# A helical minibinder against a DUF2513 domain protein

The site on this DUF2513 domain-containing protein from Cyanobacteriota posed a problem of mixed chemistry. Aromatic and aliphatic side chains lay among acidic groups and stretches of loop backbone. A binder had to cover the nonpolar surface while leaving the polar groups in reach of water or a new partner.

Target sequence: MQLNRNIVQQVLEIAAEQGEAGFEEKDIAHLFGDEYDLVFHLDYLHEKGFITGEFTPGAYAAFAILPEPIHFIRGKITAEGQQYLQGLQQSSEVAMES

Starting minibinder, 66 residues: SLIDYIIIPILEIKIRTVEIIIAFLENYLERNRGDDAEEIEELIKRLHNYHFQLKLELKKWEKRAQ

Co-folded model of the target and the binder:
Amino acid sequence: MQLNRNIVQQVLEIAAEQGEAGFEEKDIAHLFGDEYDLVFHLDYLHEKGFITGEFTPGAYAAFAILPEPIHFIRGKITAEGQQYLQGLQQSSEVAMES
Amino acid sequence: SLIDYIIIPILEIKIRTVEIIIAFLENYLERNRGDDAEEIEELIKRLHNYHFQLKLELKKWEKRAQ
Repeated sequence: MQLNRNIVQQVLEIAAEQGEAGFEEKDIAHLFGDEYDLVFHLDYLHEKGFITGEFTPGAYAAFAILPEPIHFIRGKITAEGQQYLQGLQQSSEVAMES
Repeated sequence: SLIDYIIIPILEIKIRTVEIIIAFLENYLERNRGDDAEEIEELIKRLHNYHFQLKLELKKWEKRAQ
């Protein structure tokens, strides 16, 4: 699975629009081909500290080898995420003016 | 507590094991793209999801150990 940097920026843009109210899966689902790609990107953003996230915990069914998959519920952009997004947006603005 | 010192190493082992399995399957796909490629891709997606679950659980236990 591969990270898409354009999608990362779009997720952060949506998260910044929602601010402290937070964003939900439905707000970003249109960016992804499936939920696994969605969670993969949110793992990246969460690991970088750019978002907080609420996820369903996976539970083992009886006799299962792997737990039920987790799903993203909702999250919020962090101060670090807003700073990172500002840097991306400032770079795009400068490039357009040149 | 003893639970915190036992649980954290177990989770770390599970995380490393999942990482090794993902790396093996990805390398297998690079060398042997056959009729099973879609099934292996699906397994890799599920393993990435499980890996993220384990990292979240590890963070919970690490906070409790402080």

All structures, and all verdicts on whether a mutation strengthened, weakened or maintained binding, were computed rather than measured. Each step was made on the working design, meaning the best so far, and compared with it.

## The contact face of helix 2

Step 1 combined K45Y and N49D. Due to these mutations, the predicted interaction was severely undermined. On binder helix 2, K45 had rested against target M1 and Y36 and formed a salt bridge with target D34. Binder N49 had met target Y36 and P69 and hydrogen-bonded to the backbone of target I70. The variant could not be placed reliably. Removing a positive charge and adding a negative one near an acidic surface was a plausible cause, though the effects were not separated.

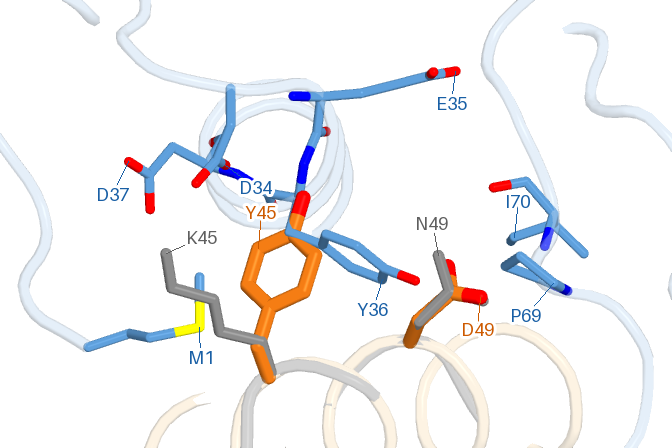
K45Y and N49D overlaid on the earlier pose near target M1, D34, Y36, P69 and I70, with old side chains gray, new ones orange and target residues blue. In every panel, a dashed line is a polar contact in that particular model; the discussion ignores those that don't recur across predictions.

In step 2, K55N, compared with the working design, was predicted to reduce affinity greatly. Binder K55 had formed salt bridges with D43 and E47 on a target helix, and no dependable binding mode emerged without it. Asparagine, shorter and neutral, presumably could not serve these carboxylates as lysine had.

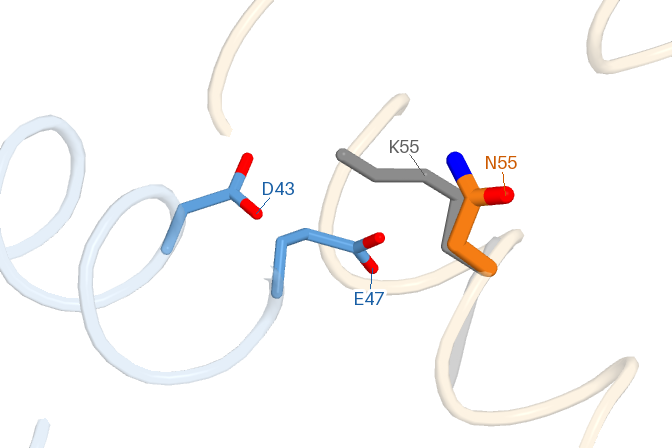
K55N overlaid on the earlier pose beside target D43 and E47.

After P9I and Q53W in step 3, the binder was expected to bind more loosely. Binder P9, in helix 1, had no consistent target contact. Binder Q53 had hydrogen-bonded to the backbone of target G58 and E68 and leaned on target I70. The new complex was uncertain. An indole cannot reproduce the hydrogen bonding of an amide, but replacing the proline might also have altered helix 1.

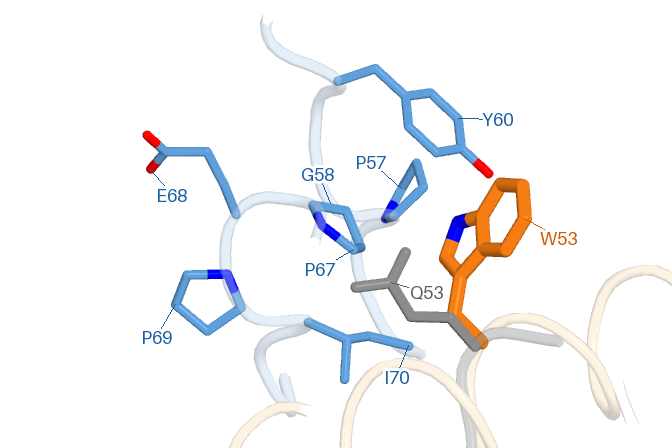
Q53W among target P57, G58, Y60, E68 and I70.

For the F52Y and K59E variant of step 4, predicted binding deteriorated sharply. Binder F52 had nestled among target V39, D43, H46, F55 and I70, while binder K59 had paired with target E47. No trustworthy pose was found. Either a hydroxyl crowding the pocket or a reversed charge beside the target glutamate could have been responsible.

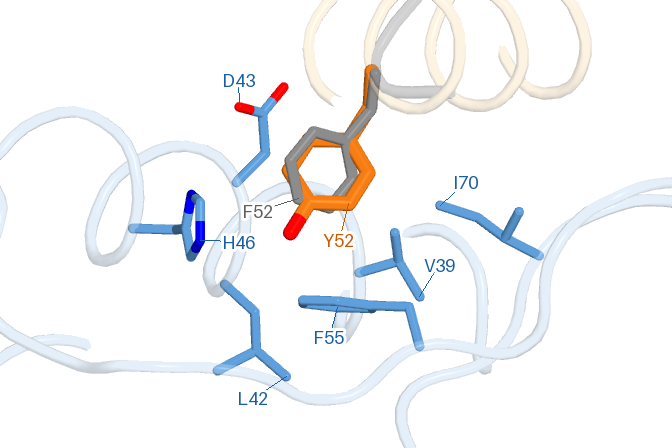
F52Y overlaid on the earlier pose among target V39, D43, H46, F55 and I70.

Step 5 introduced N49W and F52Q. Due to this pair, the modelled interaction was badly undermined, leaving the binder's position unresolved. Binder position 49 lost the small amide that had bonded to the target I70 backbone, and position 52 traded its pocket-filling ring for a polar chain. Either loss might have sufficed.

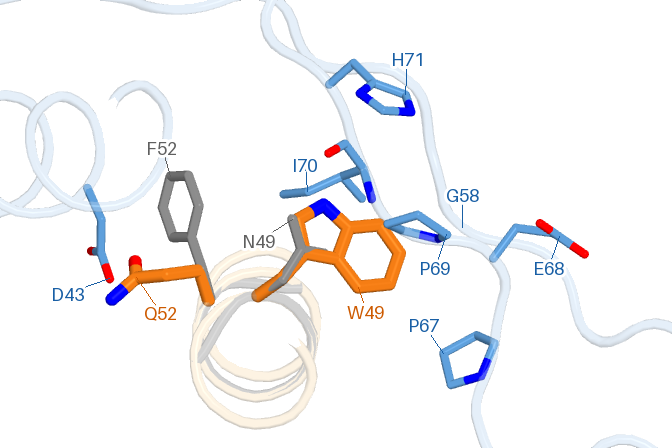
N49W and F52Q overlaid on the earlier pose near target D43, P69 and I70.

In step 6, F52H alone was predicted to reduce affinity far below that of the working design, which was still the starting sequence. Again no reliable complex emerged. Histidine kept a flat ring but was smaller and more polar, suggesting that the pocket lined by target V39, F55 and I70 preferred a fully nonpolar one.

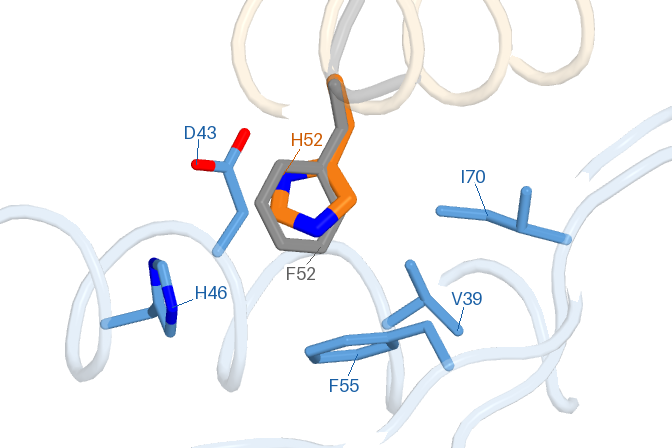
F52H overlaid on the earlier pose among target V39, D43, H46, F55 and I70.

## Helix 1, away from the contact face

After L11N and E12K in step 7, the binder was predicted to bind much more tightly. Neither helix 1 position held a steady target contact before or after. Elsewhere, the hydrogen bond to target Y60 passed from binder Y50 to binder Q53, which hardly explained so large a gain. A more positive binder might have suited the acidic target, or the helices might have settled differently. Neither mutation was tested alone, and both were carried forward into the working design.

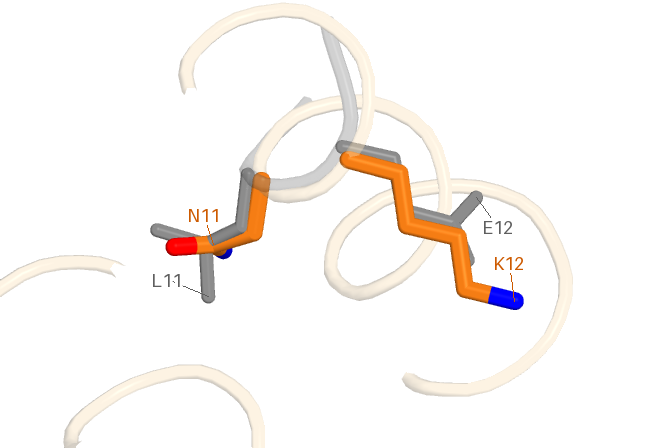
L11N and E12K on the binder, with no target residue near enough to be drawn.

## Helix 2 along the target's loops

For the L47M and Q53L variant of step 8, computed binding deteriorated. Methionine at binder position 47 lay against target L66, as leucine had. Binder L53 kept the contact with target I70 and reached target P57 and P67, but gave up the hydrogen bonds to the target's G58 backbone and Y60. The added nonpolar contact apparently did not repay the polar losses, although a cost from L47M could not be excluded.

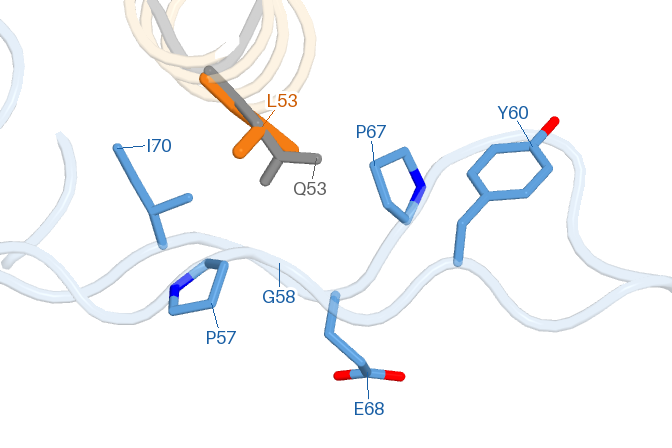
Q53L beside target P57, G58, Y60, P67 and I70.

Due to K45W in step 9, the predicted interaction was heavily undermined, and the variant had no well-defined placement. The binder's lysine had offered both a hydrocarbon stem for target M1 and Y36 and a charged tip for target D34. Tryptophan, like the tyrosine of step 1, brought bulk without charge, so the salt bridge, the slender shape or both probably mattered.

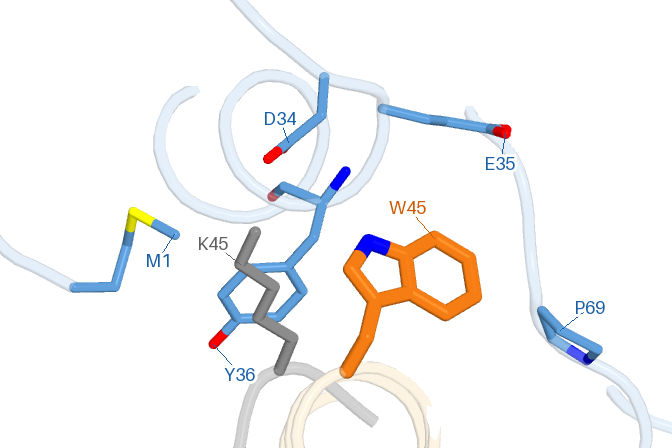
K45W near target M1, D34 and Y36.

In step 10, N49Y with E57D, compared with the working design, was predicted to reduce affinity steeply. Binder N49 had fitted against target Y36 and P69 while bonding to the I70 backbone, and binder E57 had hydrogen-bonded to target Y60. The new contacts could not be read with confidence. Tyrosine might have been too large for the first site, or aspartate too short for the second.

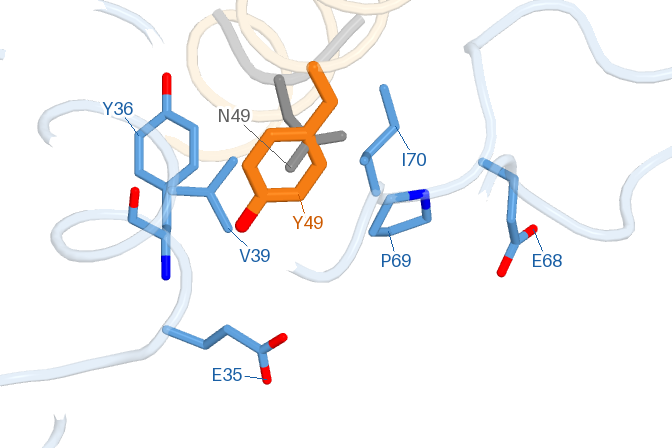
N49Y among target Y36, V39, P69 and I70.

After K59E in step 11, the binder was expected to bind about as before, and the mutation was not kept. In this working design, binder K59 no longer paired with target E47 and only grazed target H46, as did the glutamate. The hydrogen bond to target Y60 moved from binder Q53 to Y50. This tolerance pointed toward F52Y as the trouble in step 4, but only tentatively, since the K59 salt bridge had still been present in that step's parent.

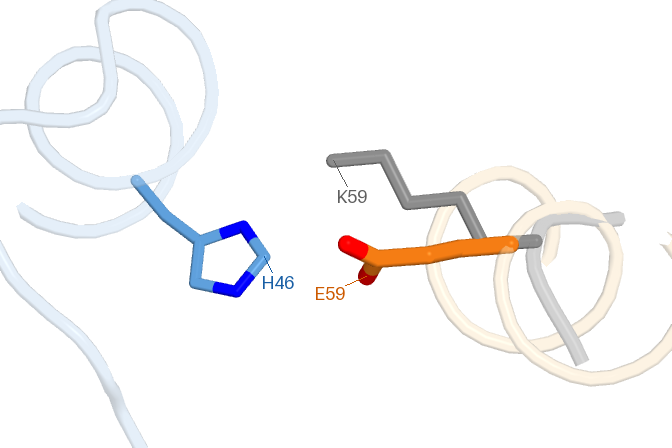
K59E beside target H46.

For the Q53W and E57K variant of step 12, modelled binding deteriorated greatly. Binder W53 retained a hydrogen bond to the target G58 backbone and lay against target Y60, P67 and I70, while binder K57 found no lasting partner. Both positions lost their hydrogen bonds to target Y60, and the binder shifted on the target. The bulky ring, the charge reversal or both could have displaced it.

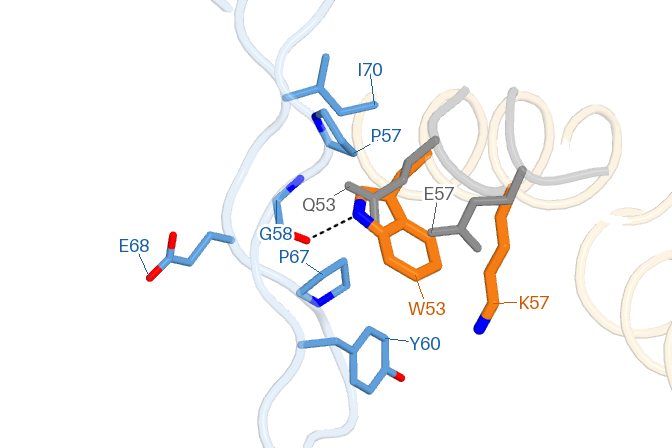
Q53W and E57K near target G58, Y60, P67 and I70.

With L43I in step 13, the predicted interaction was essentially undisturbed. Binder L43 had only brushed target L66, and isoleucine made no regular contact. That marginal touch seemed dispensable, and the working design kept its leucine.

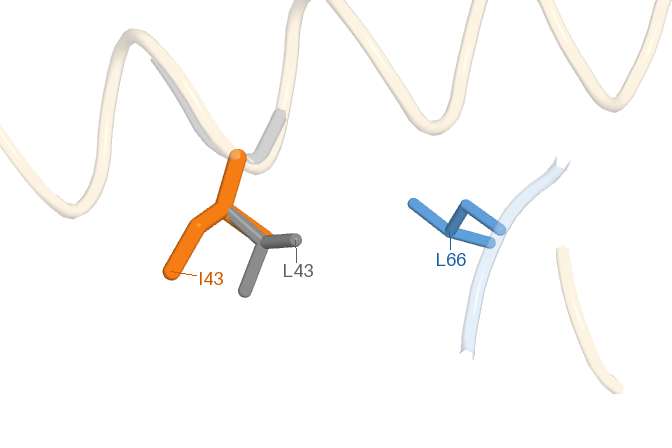
L43I near target L66.

In step 14, E57R, compared with the working design, was predicted to reduce affinity drastically. The binder's glutamate had hydrogen-bonded to target Y60, whereas arginine merely skimmed target G58, Y60 and P67. Binder Y50 also replaced Q53 as a hydrogen-bonding partner of target Y60. An acceptor with glutamate's reach appeared to suit position 57, a reading consistent with the aspartate and lysine variants, though each of those carried another mutation.

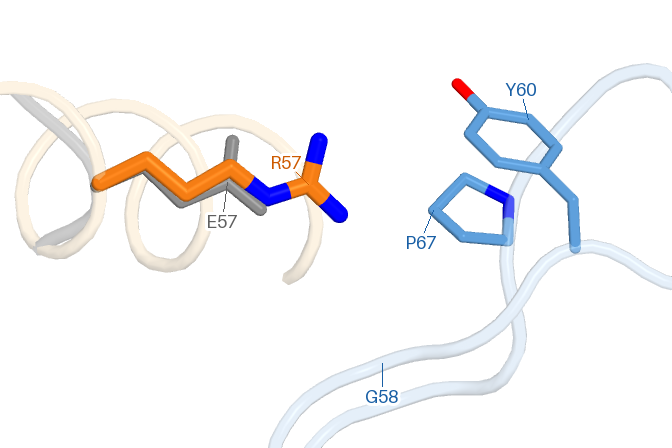
E57R beside target G58, Y60 and P67.

## Around the target's aromatic side chains

After Y50M and F52H in step 15, the binder was predicted to bind far more loosely, with no credible bound arrangement. Binder Y50 had covered target Y60, L66 and P67, and binder F52 had occupied the pocket by target F55. Because F52H alone had been very damaging in step 6, this result said little about methionine at position 50.

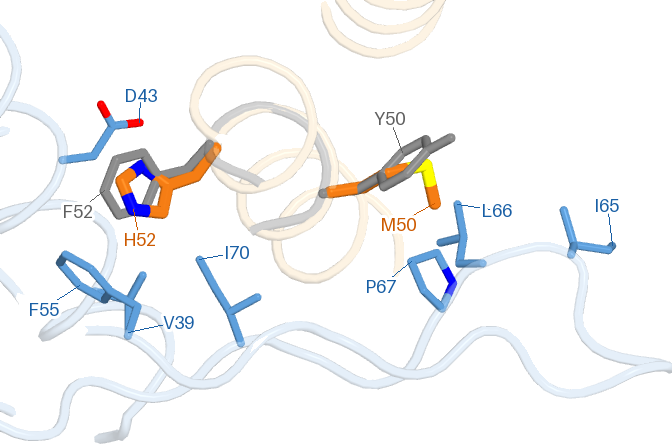
Y50M and F52H overlaid on the earlier pose near target V39, F55, L66, P67 and I70.

For the L56W variant of step 16, predicted binding deteriorated severely. Binder L56 had sat against F55 on a target strand, and the variant could not be positioned with any certainty. Since tryptophan is also hydrophobic, its size and shape were the likelier problem.

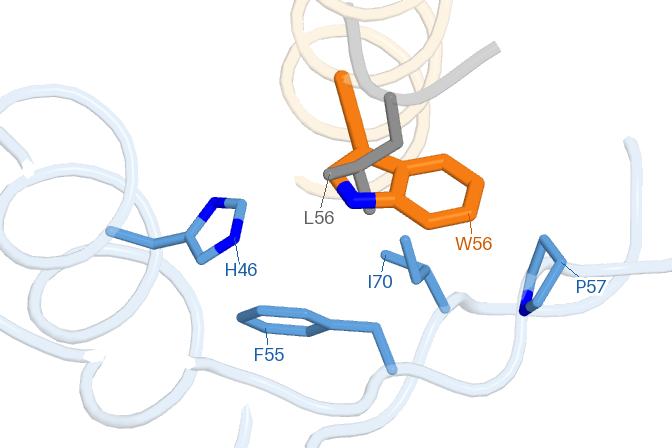
L56W among target H46, F55, P57 and I70.

Due to Q53Y in step 17, the computed interaction was strongly undermined. The tyrosine contacted target P57, Y60 and I70 but lacked glutamine's hydrogen bonds to the G58 backbone and Y60. Binder L47 and Y50 also lost contact with target L66. Taken with the leucine and tryptophan variants, this single mutation suggested that the target loop favored a slim polar side chain over added hydrophobic surface.

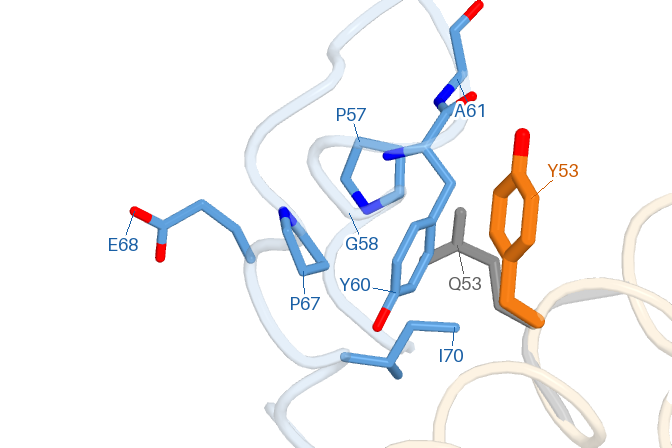
Q53Y beside target P57, G58, Y60 and I70.

In step 18, H48Y, compared with the working design, was predicted to enhance affinity, and it was carried forward. Binder Y48 lay against target M1 and F40, as histidine had. Binder E26, in helix 1, gained a hydrogen bond to the target M1 backbone, while binder Q53 lost its bond to target Y60. The larger ring might have covered the nonpolar patch more fully, and the new backbone bond might have helped.

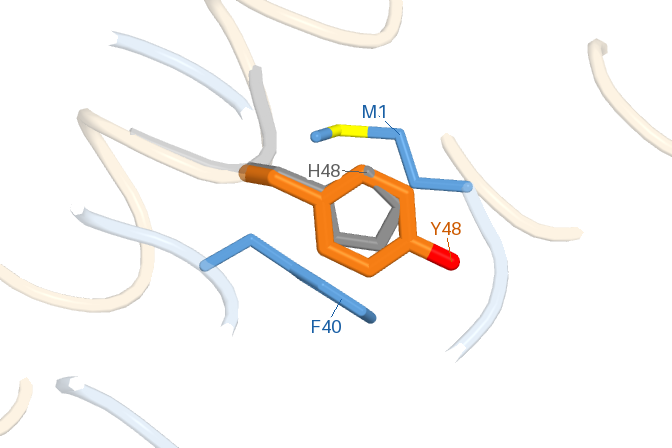
H48Y against target M1 and F40.

## The interface as a whole

The best design overall carried L11N, E12K and H48Y. It was predicted to bind far better than the start, and its interface was modelled with confidence.

Final sequence: SLIDYIIIPINKIKIRTVEIIIAFLENYLERNRGDDAEEIEELIKRLYNYHFQLKLELKKWEKRAQ

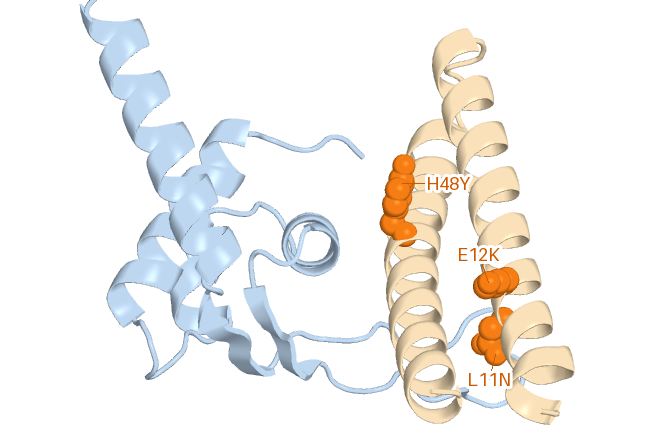
The final complex, with the target pale blue, the binder pale orange and the side chains changed by L11N, E12K and H48Y as orange spheres.

The predictions favored an interface carried by binder helix 2. Its nonpolar center called for phenylalanine at 52, among target V39, F55 and I70, and a leucine-sized residue at 56 against target F55. Tyrosine was preferred to histidine at binder position 48, over target M1 and F40. Long, positive lysines at binder positions 45 and 55 matched target D34 and the target's D43 and E47, respectively.

Along the target's loops, the favored designs kept amides at binder positions 49 and 53, bonded to the backbone of target I70 and G58, and binder Y50 beside target Y60, L66 and P67. Positions 49 and 50 were only changed alongside others, so their requirements were less certain. Glutamate was favored at binder position 57, although its bond to target Y60 was not among the final contacts. Binder N11 and K12 were favored as a pair without steady target contact, while positions 43 and 59 tolerated the single mutations tried.

The predictions argued against large aromatics at binder positions 45, 53 and 56, added polarity at 52, loss of the positive charge at 55, and a positive side chain at 57.